# Shaping a minibinder against a RelE/ParE family protein

A tyrosine sat on one of the target's helices, offering a binder both an aromatic face and a hydrogen-bonding hydroxyl. The target was a plasmid stabilization system protein of the RelE/ParE family from Capnocytophaga, and the binder was an 83-residue minibinder. All structures here were computed, and every effect on binding is a prediction drawn from them, not a measurement.

Target sequence: MEIIWSKGAIRSLNATLKYWIKHNKSDAYSKKLYKMVSDELSNLSEKIESKVLVPFFEPDKILIDKKYSIFYKVNWENNELLIVRFWDNRRNPANLKLKIKEL

Starting binder: DQAIIDAFFSLMTKPSRARSFARFREKNRADLEALKNAVRNRPSAGTVSMRLLLSAVEDLLYGPGFDDDYGYDYDDDMEPIRL

Co-folded model of the target and the binder:
């Protein structure tokens, strides 16, 4: 199953990685976060592909390190796992809008 | 593969005395391009970890950028995936 990051989601991940490097004056946590994201997406991809997990909501989400949410959609026609948003759960939730467009 | 991941983070740790992300990108363009090509050419290029790294490097090369003084760009990435 191919994993595709939206431009906004990968930018949010990069911004998060850079933030912790600057804040901690070390890349140790950012490297750990990168590995956790990679490992959890591998696990998610396997569960969806094997039908152990069938997402009900669109988008649906997983938690990373209890601190981040990864919002995703599945394109079953193309066998794609689409990463829609990477979100720090400690941010103001009013800024988290998971909409294709305003209605 | 860890060596290439470490190289990505080494670029991310560079001092940001540059006023803007655009200067960071231009100063490091050659290293970023080399890293992009190195990731693409690895035997492990198809793995989740290396595909994630490629996406992250391409965001630094071609993306809209971000200012580390302001933290995150929060709301503009809610748009649907484009085909």
């Amino acid at each position: 199953m191919e994993i595709i990051w939206s431009k906004g989601a990968i930018r949010s991940l990069n911004a998060t990685l850079k933030y912790w490097i600057k804040h901690n004056k070390s890349d140790a946590y950012s490297k750990k976060l990168y590995k956790m994201v990679s490992d959890e997406l591998s696990n998610l991809s396997e569960k969806i592909e094997s039908k152990v997990l069938v997402p009900f909501f669109e988008p649906d989400k997983i938690l990373i390190d209890k601190k981040y949410s990864i919002f995703y959609k599945v394109n079953w026609e193309n066998n794609e796992l689409l990463i829609v948003r990477f979100w720090d759960n400690r941010r103001n939730p009013a800024n988290l809008k998971l909409k294709i467009k305003e209605l | 593969d860890q060596a290439i991941i470490d190289a990505f983070f080494s670029l991310m740790t560079k001092p940001s005395r540059a006023r803007s992300f655009a200067r960071f990108r231009e100063k490091n363009r050659a290293d970023l391009e080399a890293l992009k090509n190195a990731v693409r050419n690895r035997p492990s290029a198809g793995t989740v970890s290396m595909r994630l790294l490629l996406s992250a490097v391409e965001d630094l090369l071609y993306g809209p950028g971000f200012d580390d003084d302001y933290g995150y760009d929060y709301d503009d990435d809610m748009e649907p995936i484009r085909l």

The binder's first and third helices flanked that tyrosine, target Tyr34, while a long, acidic binder loop reached toward target Arg11, Ala15 and Tyr19. Each trial mutated the best design so far, initially the starting binder.

## Trial 1: D68Q

D68Q neutralized a binder loop aspartate that had no lasting contact with the target. The variant was predicted to perform like the starting design. The binder moved somewhat, but glutamine also found no partner, so this charge probably mattered little.

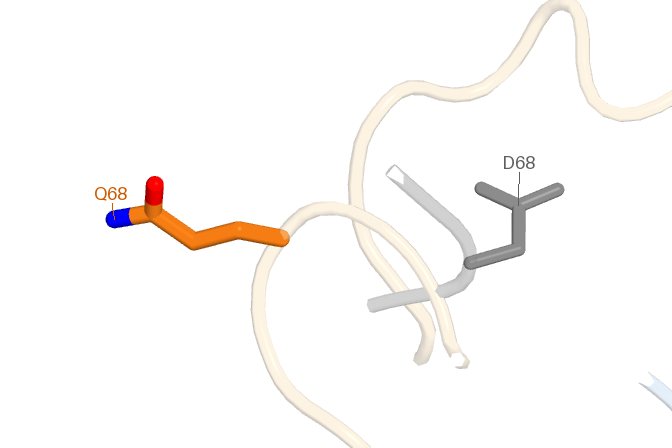
D68Q, with the old binder overlaid on the new pose, the old side chain gray and the new orange; target residues, blue in close-ups, are too distant to appear here. In every panel, a dashed line is a polar contact in that particular model; the discussion ignores those that don't recur across predictions.

## Trial 2: F8Y/P80D

Binder Phe8, in helix 1, grazed target Asn14 and Leu17, while Pro80 in the loop made no steady contact. In the F8Y/P80D variant, predicted recognition was about unchanged. The new tyrosine hydrogen-bonded to Asn14 and rested against Leu17, and Asp80 remained free. An added hydrogen bond may only repay the cost of displacing water.

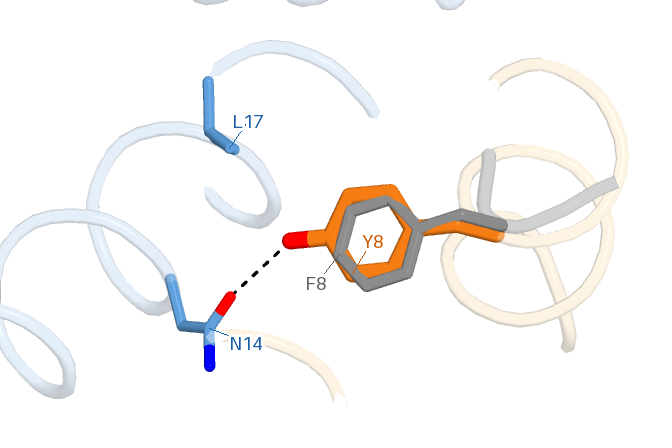
F8Y beside target Asn14 and Leu17.

## Trial 3: L60K

L60K placed a positive charge in binder helix 3, where leucine had brushed target Asn14. The variant was dropped for weaker predicted binding. Lysine lay against Asn14, but the binder shifted and its Phe66 lost target Asn14, Ala15 and Lys18. A charged side chain may have disturbed the local packing.

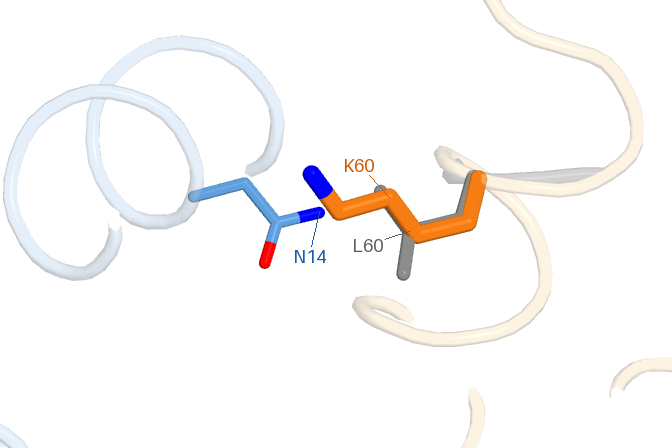
L60K beside target Asn14.

## Trial 4: L60E

L60E tried the opposite charge at the same lightly engaged leucine. It impaired predicted binding. Glutamate formed a salt bridge with target Lys18, but binder Met12 lost its hold on target Leu17 and Lys18. Since both charges fared worse, the position seemed to prefer a nonpolar residue.

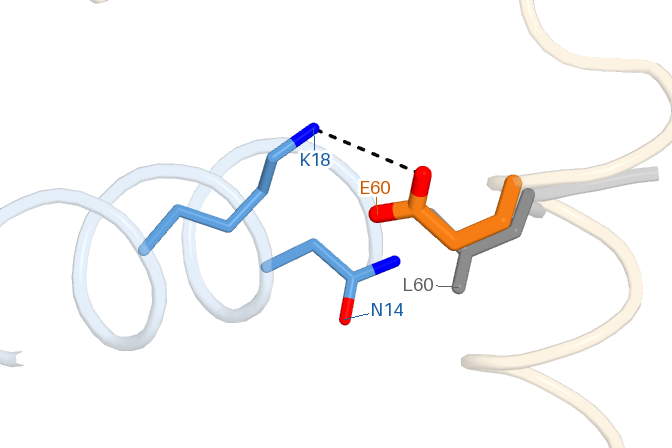
L60E with target Asn14 and Lys18.

## Trial 5: V48T/D75G

Binder Val48, in helix 3, touched target Ile3, Ser38 and Ser42, whereas loop residue Asp75 had no steady partner. V48T/D75G performed like the best design so far in the prediction. Threonine, which shares valine's branched shape, kept the same neighbors, and Gly75 stayed unengaged.

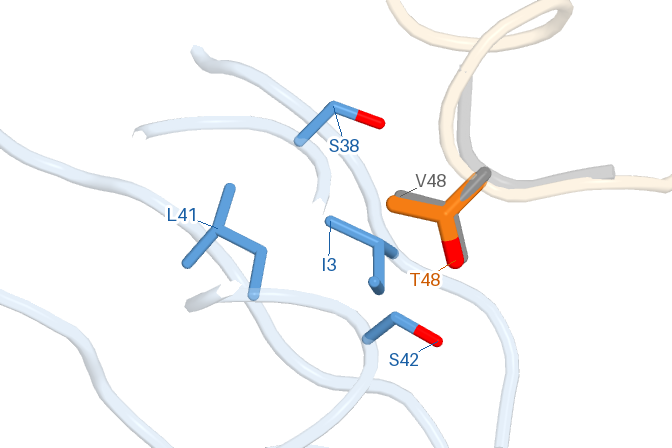
V48T among target Ile3, Ser38, Leu41 and Ser42.

## Trial 6: Y74W

Y74W enlarged a binder loop tyrosine that lacked a consistent contact. Modelled recognition remained about equal. Tryptophan reached target Arg11, Ser12 and Ala15, with a backbone hydrogen bond to Arg11. Ordering a flexible loop may have cost as much as these contacts supplied.

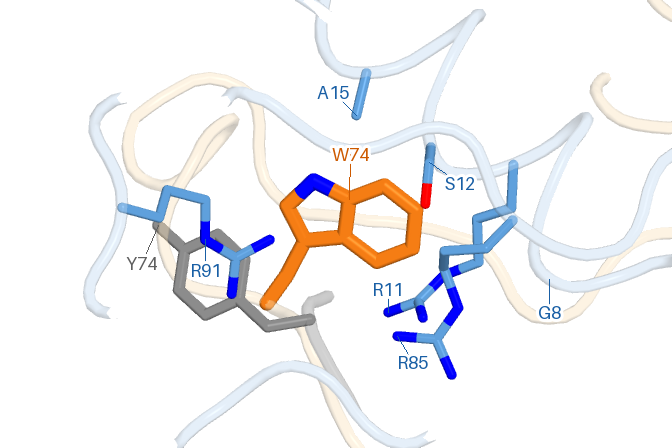
Y74W near target Arg11, Ser12, Ala15 and Arg91.

## Trial 7: S49E

S49E lengthened a serine in binder helix 3 that made backbone hydrogen bonds with target Tyr34 and Ser38. The variant was predicted to bind better and became the best design so far. Glutamate kept the bond to Tyr34 and now lay against both residues, while binder Leu60 settled against target Asn14. The longer side chain probably covered this surface more fully. Target Lys35 was nearby, although no steady salt bridge appeared.

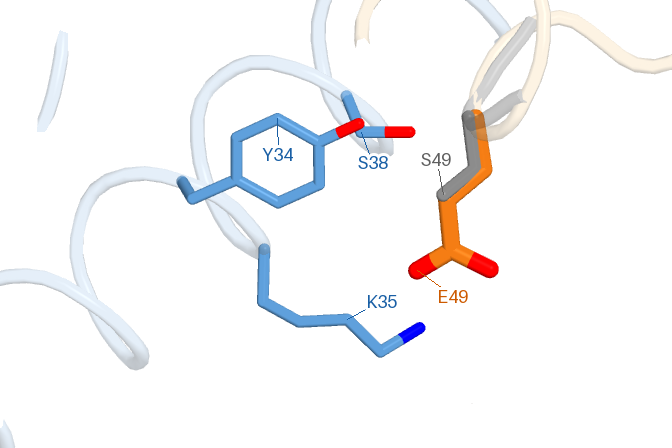
S49E with target Tyr34, Lys35 and Ser38.

## Trial 8: F66Y

Binder Phe66, in the loop, covered target Arg11, Asn14, Ala15 and Lys18. Adding a hydroxyl through F66Y barely moved predicted binding. Tyrosine gained a hydrogen bond to Asn14 but gave up Lys18, as did the backbone bond involving binder Met12, so gains and losses may have cancelled.

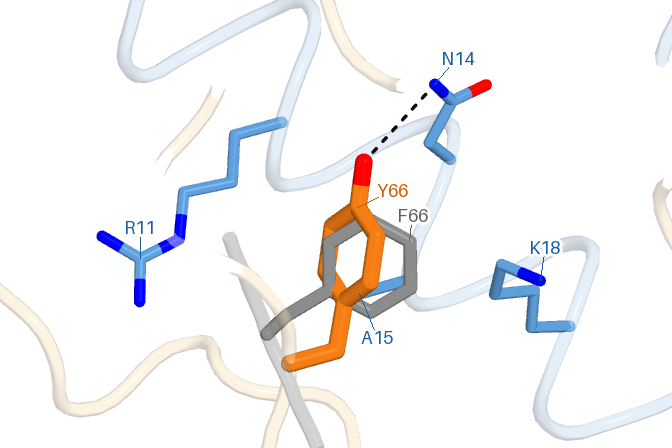
F66Y with target Arg11, Asn14, Ala15 and Lys18.

## Trial 9: F8Y/E49L

F8Y/E49L changed binder Phe8, which skimmed target Asn14 and Leu17, and Glu49, which lay against target Tyr34 and Ser38. The binder was predicted to underperform the best design so far. Tyr8 again bonded to Asn14. Leu49 made backbone hydrogen bonds with Tyr34 and Ser38 but nestled against Tyr34 alone. F8Y had been tolerated in trial 2, making loss of glutamate the likelier cause, though this was not isolated.

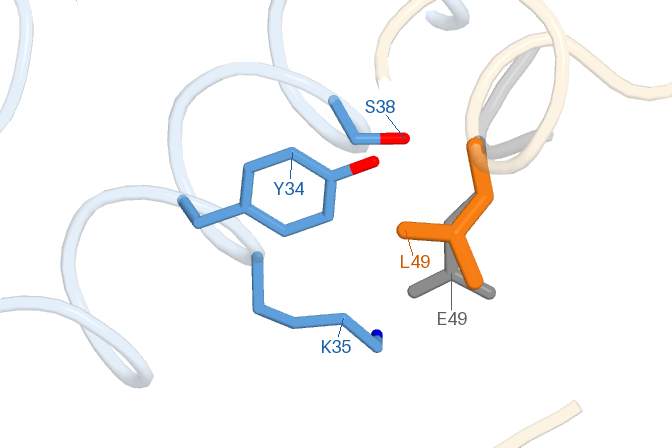
E49L with target Tyr34, Lys35 and Ser38.

## Trial 10: P64K/F66L

Binder Pro64 leaned on target Arg11, and Phe66 spanned Arg11, Asn14, Ala15 and Lys18. In the P64K/F66L variant, predicted recognition was little changed. Leucine retained all of phenylalanine's partners except Arg11, suggesting that a ring was unnecessary. Lysine touched Arg11 without an evident net penalty, despite their like charges.

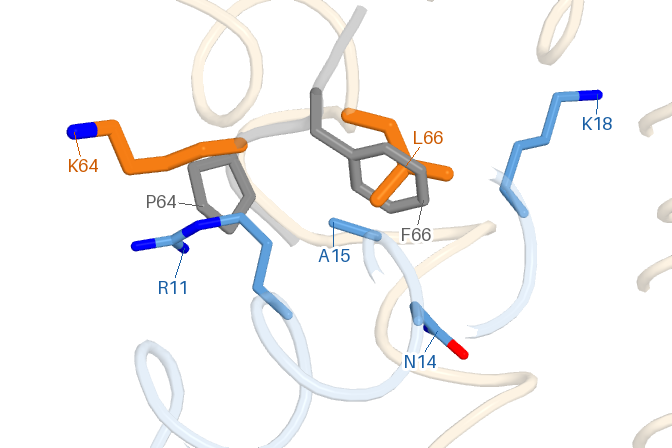
P64K and F66L with target Arg11, Asn14, Ala15 and Lys18.

## Trial 11: M12D/L53I

Binder Met12, in helix 1, contacted target Asn14, Leu17 and Lys18. Leu53, in helix 3, lay against target Tyr34 and made a backbone hydrogen bond with it. M12D/L53I was dropped, with far weaker predicted binding. The binder adopted a different pose, leaving Asp12 without a partner and Ile53 against target Leu98. A short, charged aspartate poorly replaces methionine, and isoleucine branches closer to the backbone than leucine, so either could have been responsible.

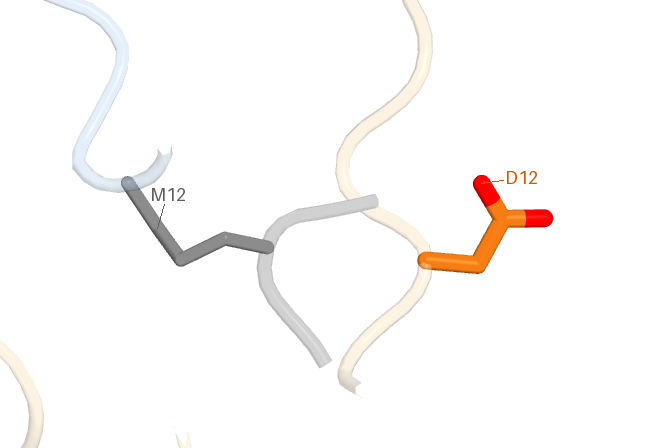
M12D, with the old binder overlaid on the new pose and no target residue near enough to draw.

## Trial 12: L53G/D73F

L53G/D73F removed the binder leucine beside target Tyr34 and replaced a loop aspartate that formed a salt bridge with target Arg91 and touched Asn95. The pair impaired predicted binding. Glycine kept the backbone bond but had no side chain to cover Tyr34, while Phe73 turned to target Ala15. Lost packing and glycine's poor helix propensity were plausible causes, though D73F may have contributed.

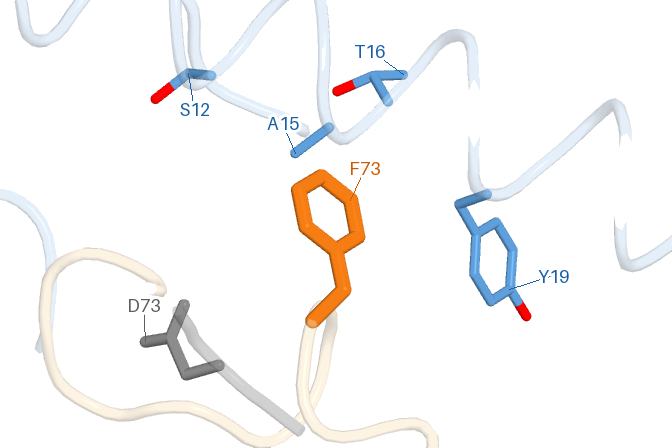
D73F near target Ser12, Ala15, Thr16 and Tyr19, with the old binder overlaid.

## Trial 13: D73L

D73L changed only the binder aspartate that contacted target Arg91 and Asn95. The variant was expected to perform like the best design so far. Leucine met target Tyr19 instead. The salt bridge thus appeared replaceable, pointing suspicion in the previous trial toward L53G.

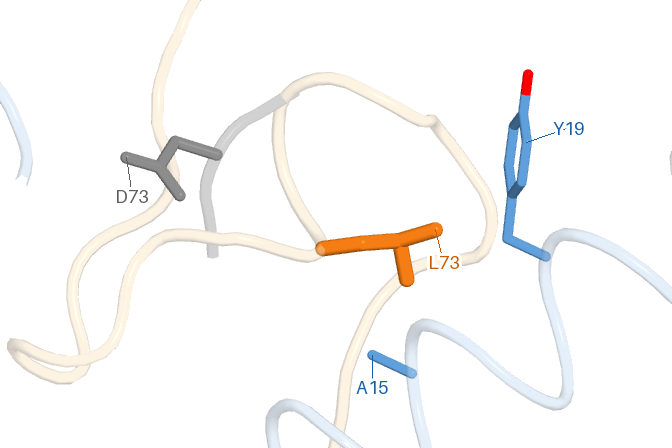
D73L near target Ala15 and Tyr19, with the old binder overlaid.

## Trial 14: Y74M

In the best design so far, binder Tyr74 lay along target Arg91 and hydrogen-bonded to it. With Y74M, computed recognition stayed about equal. Methionine touched target Ala15 instead, again suggesting that the loop could exchange partners cheaply.

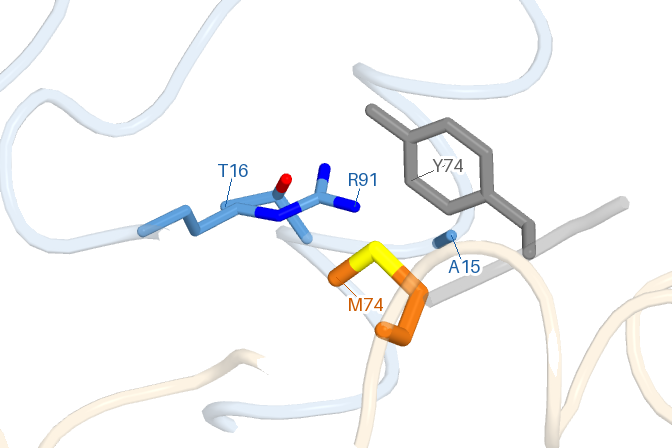
Y74M near target Ala15, Thr16 and Arg91, with the old binder overlaid.

## Trial 15: A56L

A56L enlarged an alanine in binder helix 3 that made a backbone hydrogen bond with target Asn14. The prediction was no gain and no loss. Leucine reached target Ile10, Leu13, Asn14, Leu17 and Tyr34, but the binder shifted and its Leu53 lost the backbone bond to Tyr34. The adjustment may have offset the extra hydrophobic packing.

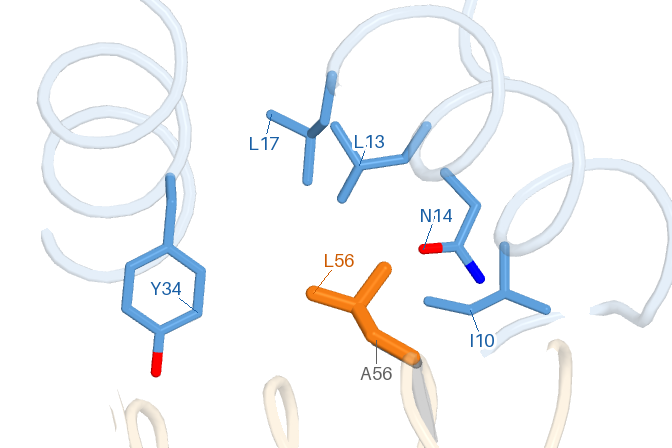
A56L among target Ile10, Leu13, Asn14, Leu17 and Tyr34.

## Trial 16: P15L/E79D

Neither binder Pro15, in helix 1, nor Glu79, in the loop, touched the target steadily. P15L/E79D improved predicted binding, and the variant became the best design so far. Leu15 rested against target Lys18 and binder Ser16 reached target Ile21 and Lys22, while Asp79 stayed unengaged. Removing proline may have let the helix lie more closely along the target, but neither mutation was tested alone.

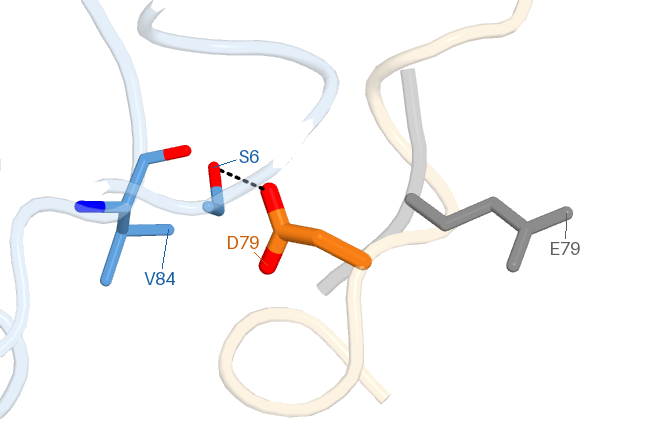
E79D near target Ser6 and Val84.

## Trial 17: V48A/L53W

V48A/L53W shrank the binder valine touching target Ile3 and Ser42 and enlarged the leucine against target Tyr34. The binder was predicted to underperform the best design so far. Alanine only grazed Ile3. Tryptophan kept contact with Tyr34, but binder Glu49 lost its backbone bond there and binder Asp6 lost its salt bridge with target Lys31. Either size change could have unsettled the helices.

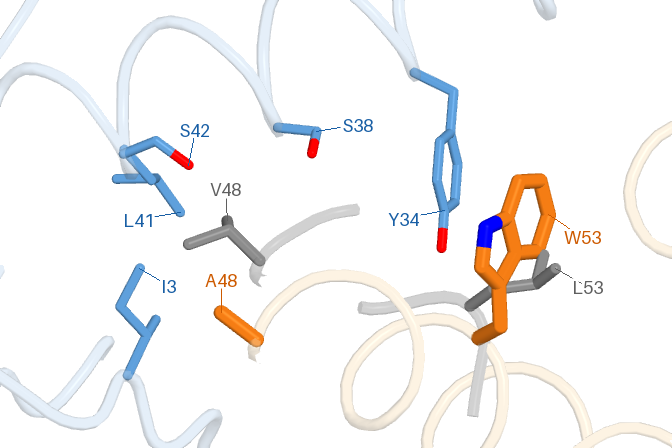
V48A and L53W with target Ile3, Tyr34, Ser38, Leu41 and Ser42.

## Trial 18: D69S/D77Y

Binder Asp69 touched target Tyr19 and formed a salt bridge with Lys22, while Asp77, also in the loop, had no regular partner. In the D69S/D77Y variant, predicted recognition was essentially unchanged. Neither replacement made a steady contact, so the salt bridge had probably contributed little.

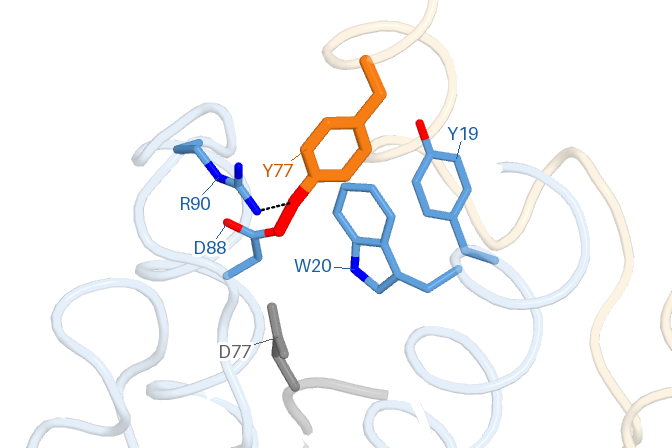
D77Y near target Tyr19, Trp20, Asp88 and Arg90, with the old binder overlaid.

## Trial 19: F9L/Y72R

Binder Phe9, in helix 1, contacted target Leu17, Asp27, Ser30, Lys31 and Tyr34, while loop residue Tyr72 brushed target Arg91. F9L/Y72R brought neither gain nor loss in predicted binding. Leucine retained only Asp27 and Lys31, and Arg72 found no partner. New hydrogen bonds from binder Gln2 to target Lys31 and Lys35 may have compensated.

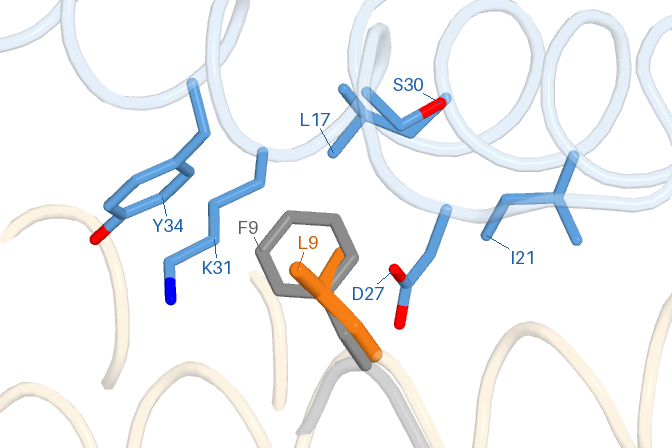
F9L with target Leu17, Ile21, Asp27, Ser30, Lys31 and Tyr34.

## The final design

The best design came from trial 16 and carried P15L/S49E/E79D. It was predicted to bind far better than the starting binder, with a confidently modelled interface.

Final binder: DQAIIDAFFSLMTKLSRARSFARFREKNRADLEALKNAVRNRPSAGTVEMRLLLSAVEDLLYGPGFDDDYGYDYDDDMDPIRL

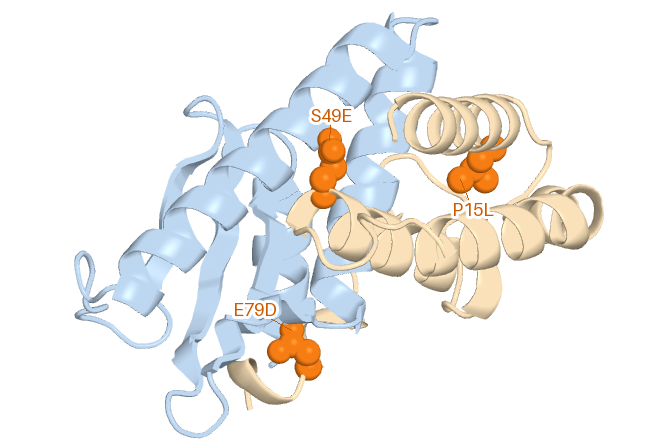
The final complex, with the target pale blue, the binder pale orange and side chains differing from the start as orange spheres.

## What this target wants from a binder

The predictions favored two helices gathered around target Tyr34. In binder helix 3, they favored glutamate at 49, leucines at 52 and 53, and valine or threonine at 48, covering target Tyr34, Ser38 and their neighbors. In helix 1, they favored Met12 and Leu15 along target Leu17 and Lys18. Binder Phe9 made broad contact, although leucine was tolerated. Binder Asp6, Arg51 and Asp59 supplied polar links to target Lys31, Glu2 and Asn14, respectively, but these positions, like 52, were never varied.

The predictions disfavored either charge at binder position 60. Every variant replacing Leu53 also fared worse, as did those with Asp12, Ala48 or Leu49, although each carried a second mutation. The loop tolerated many substitutions, and added contacts there brought no predicted gain by themselves.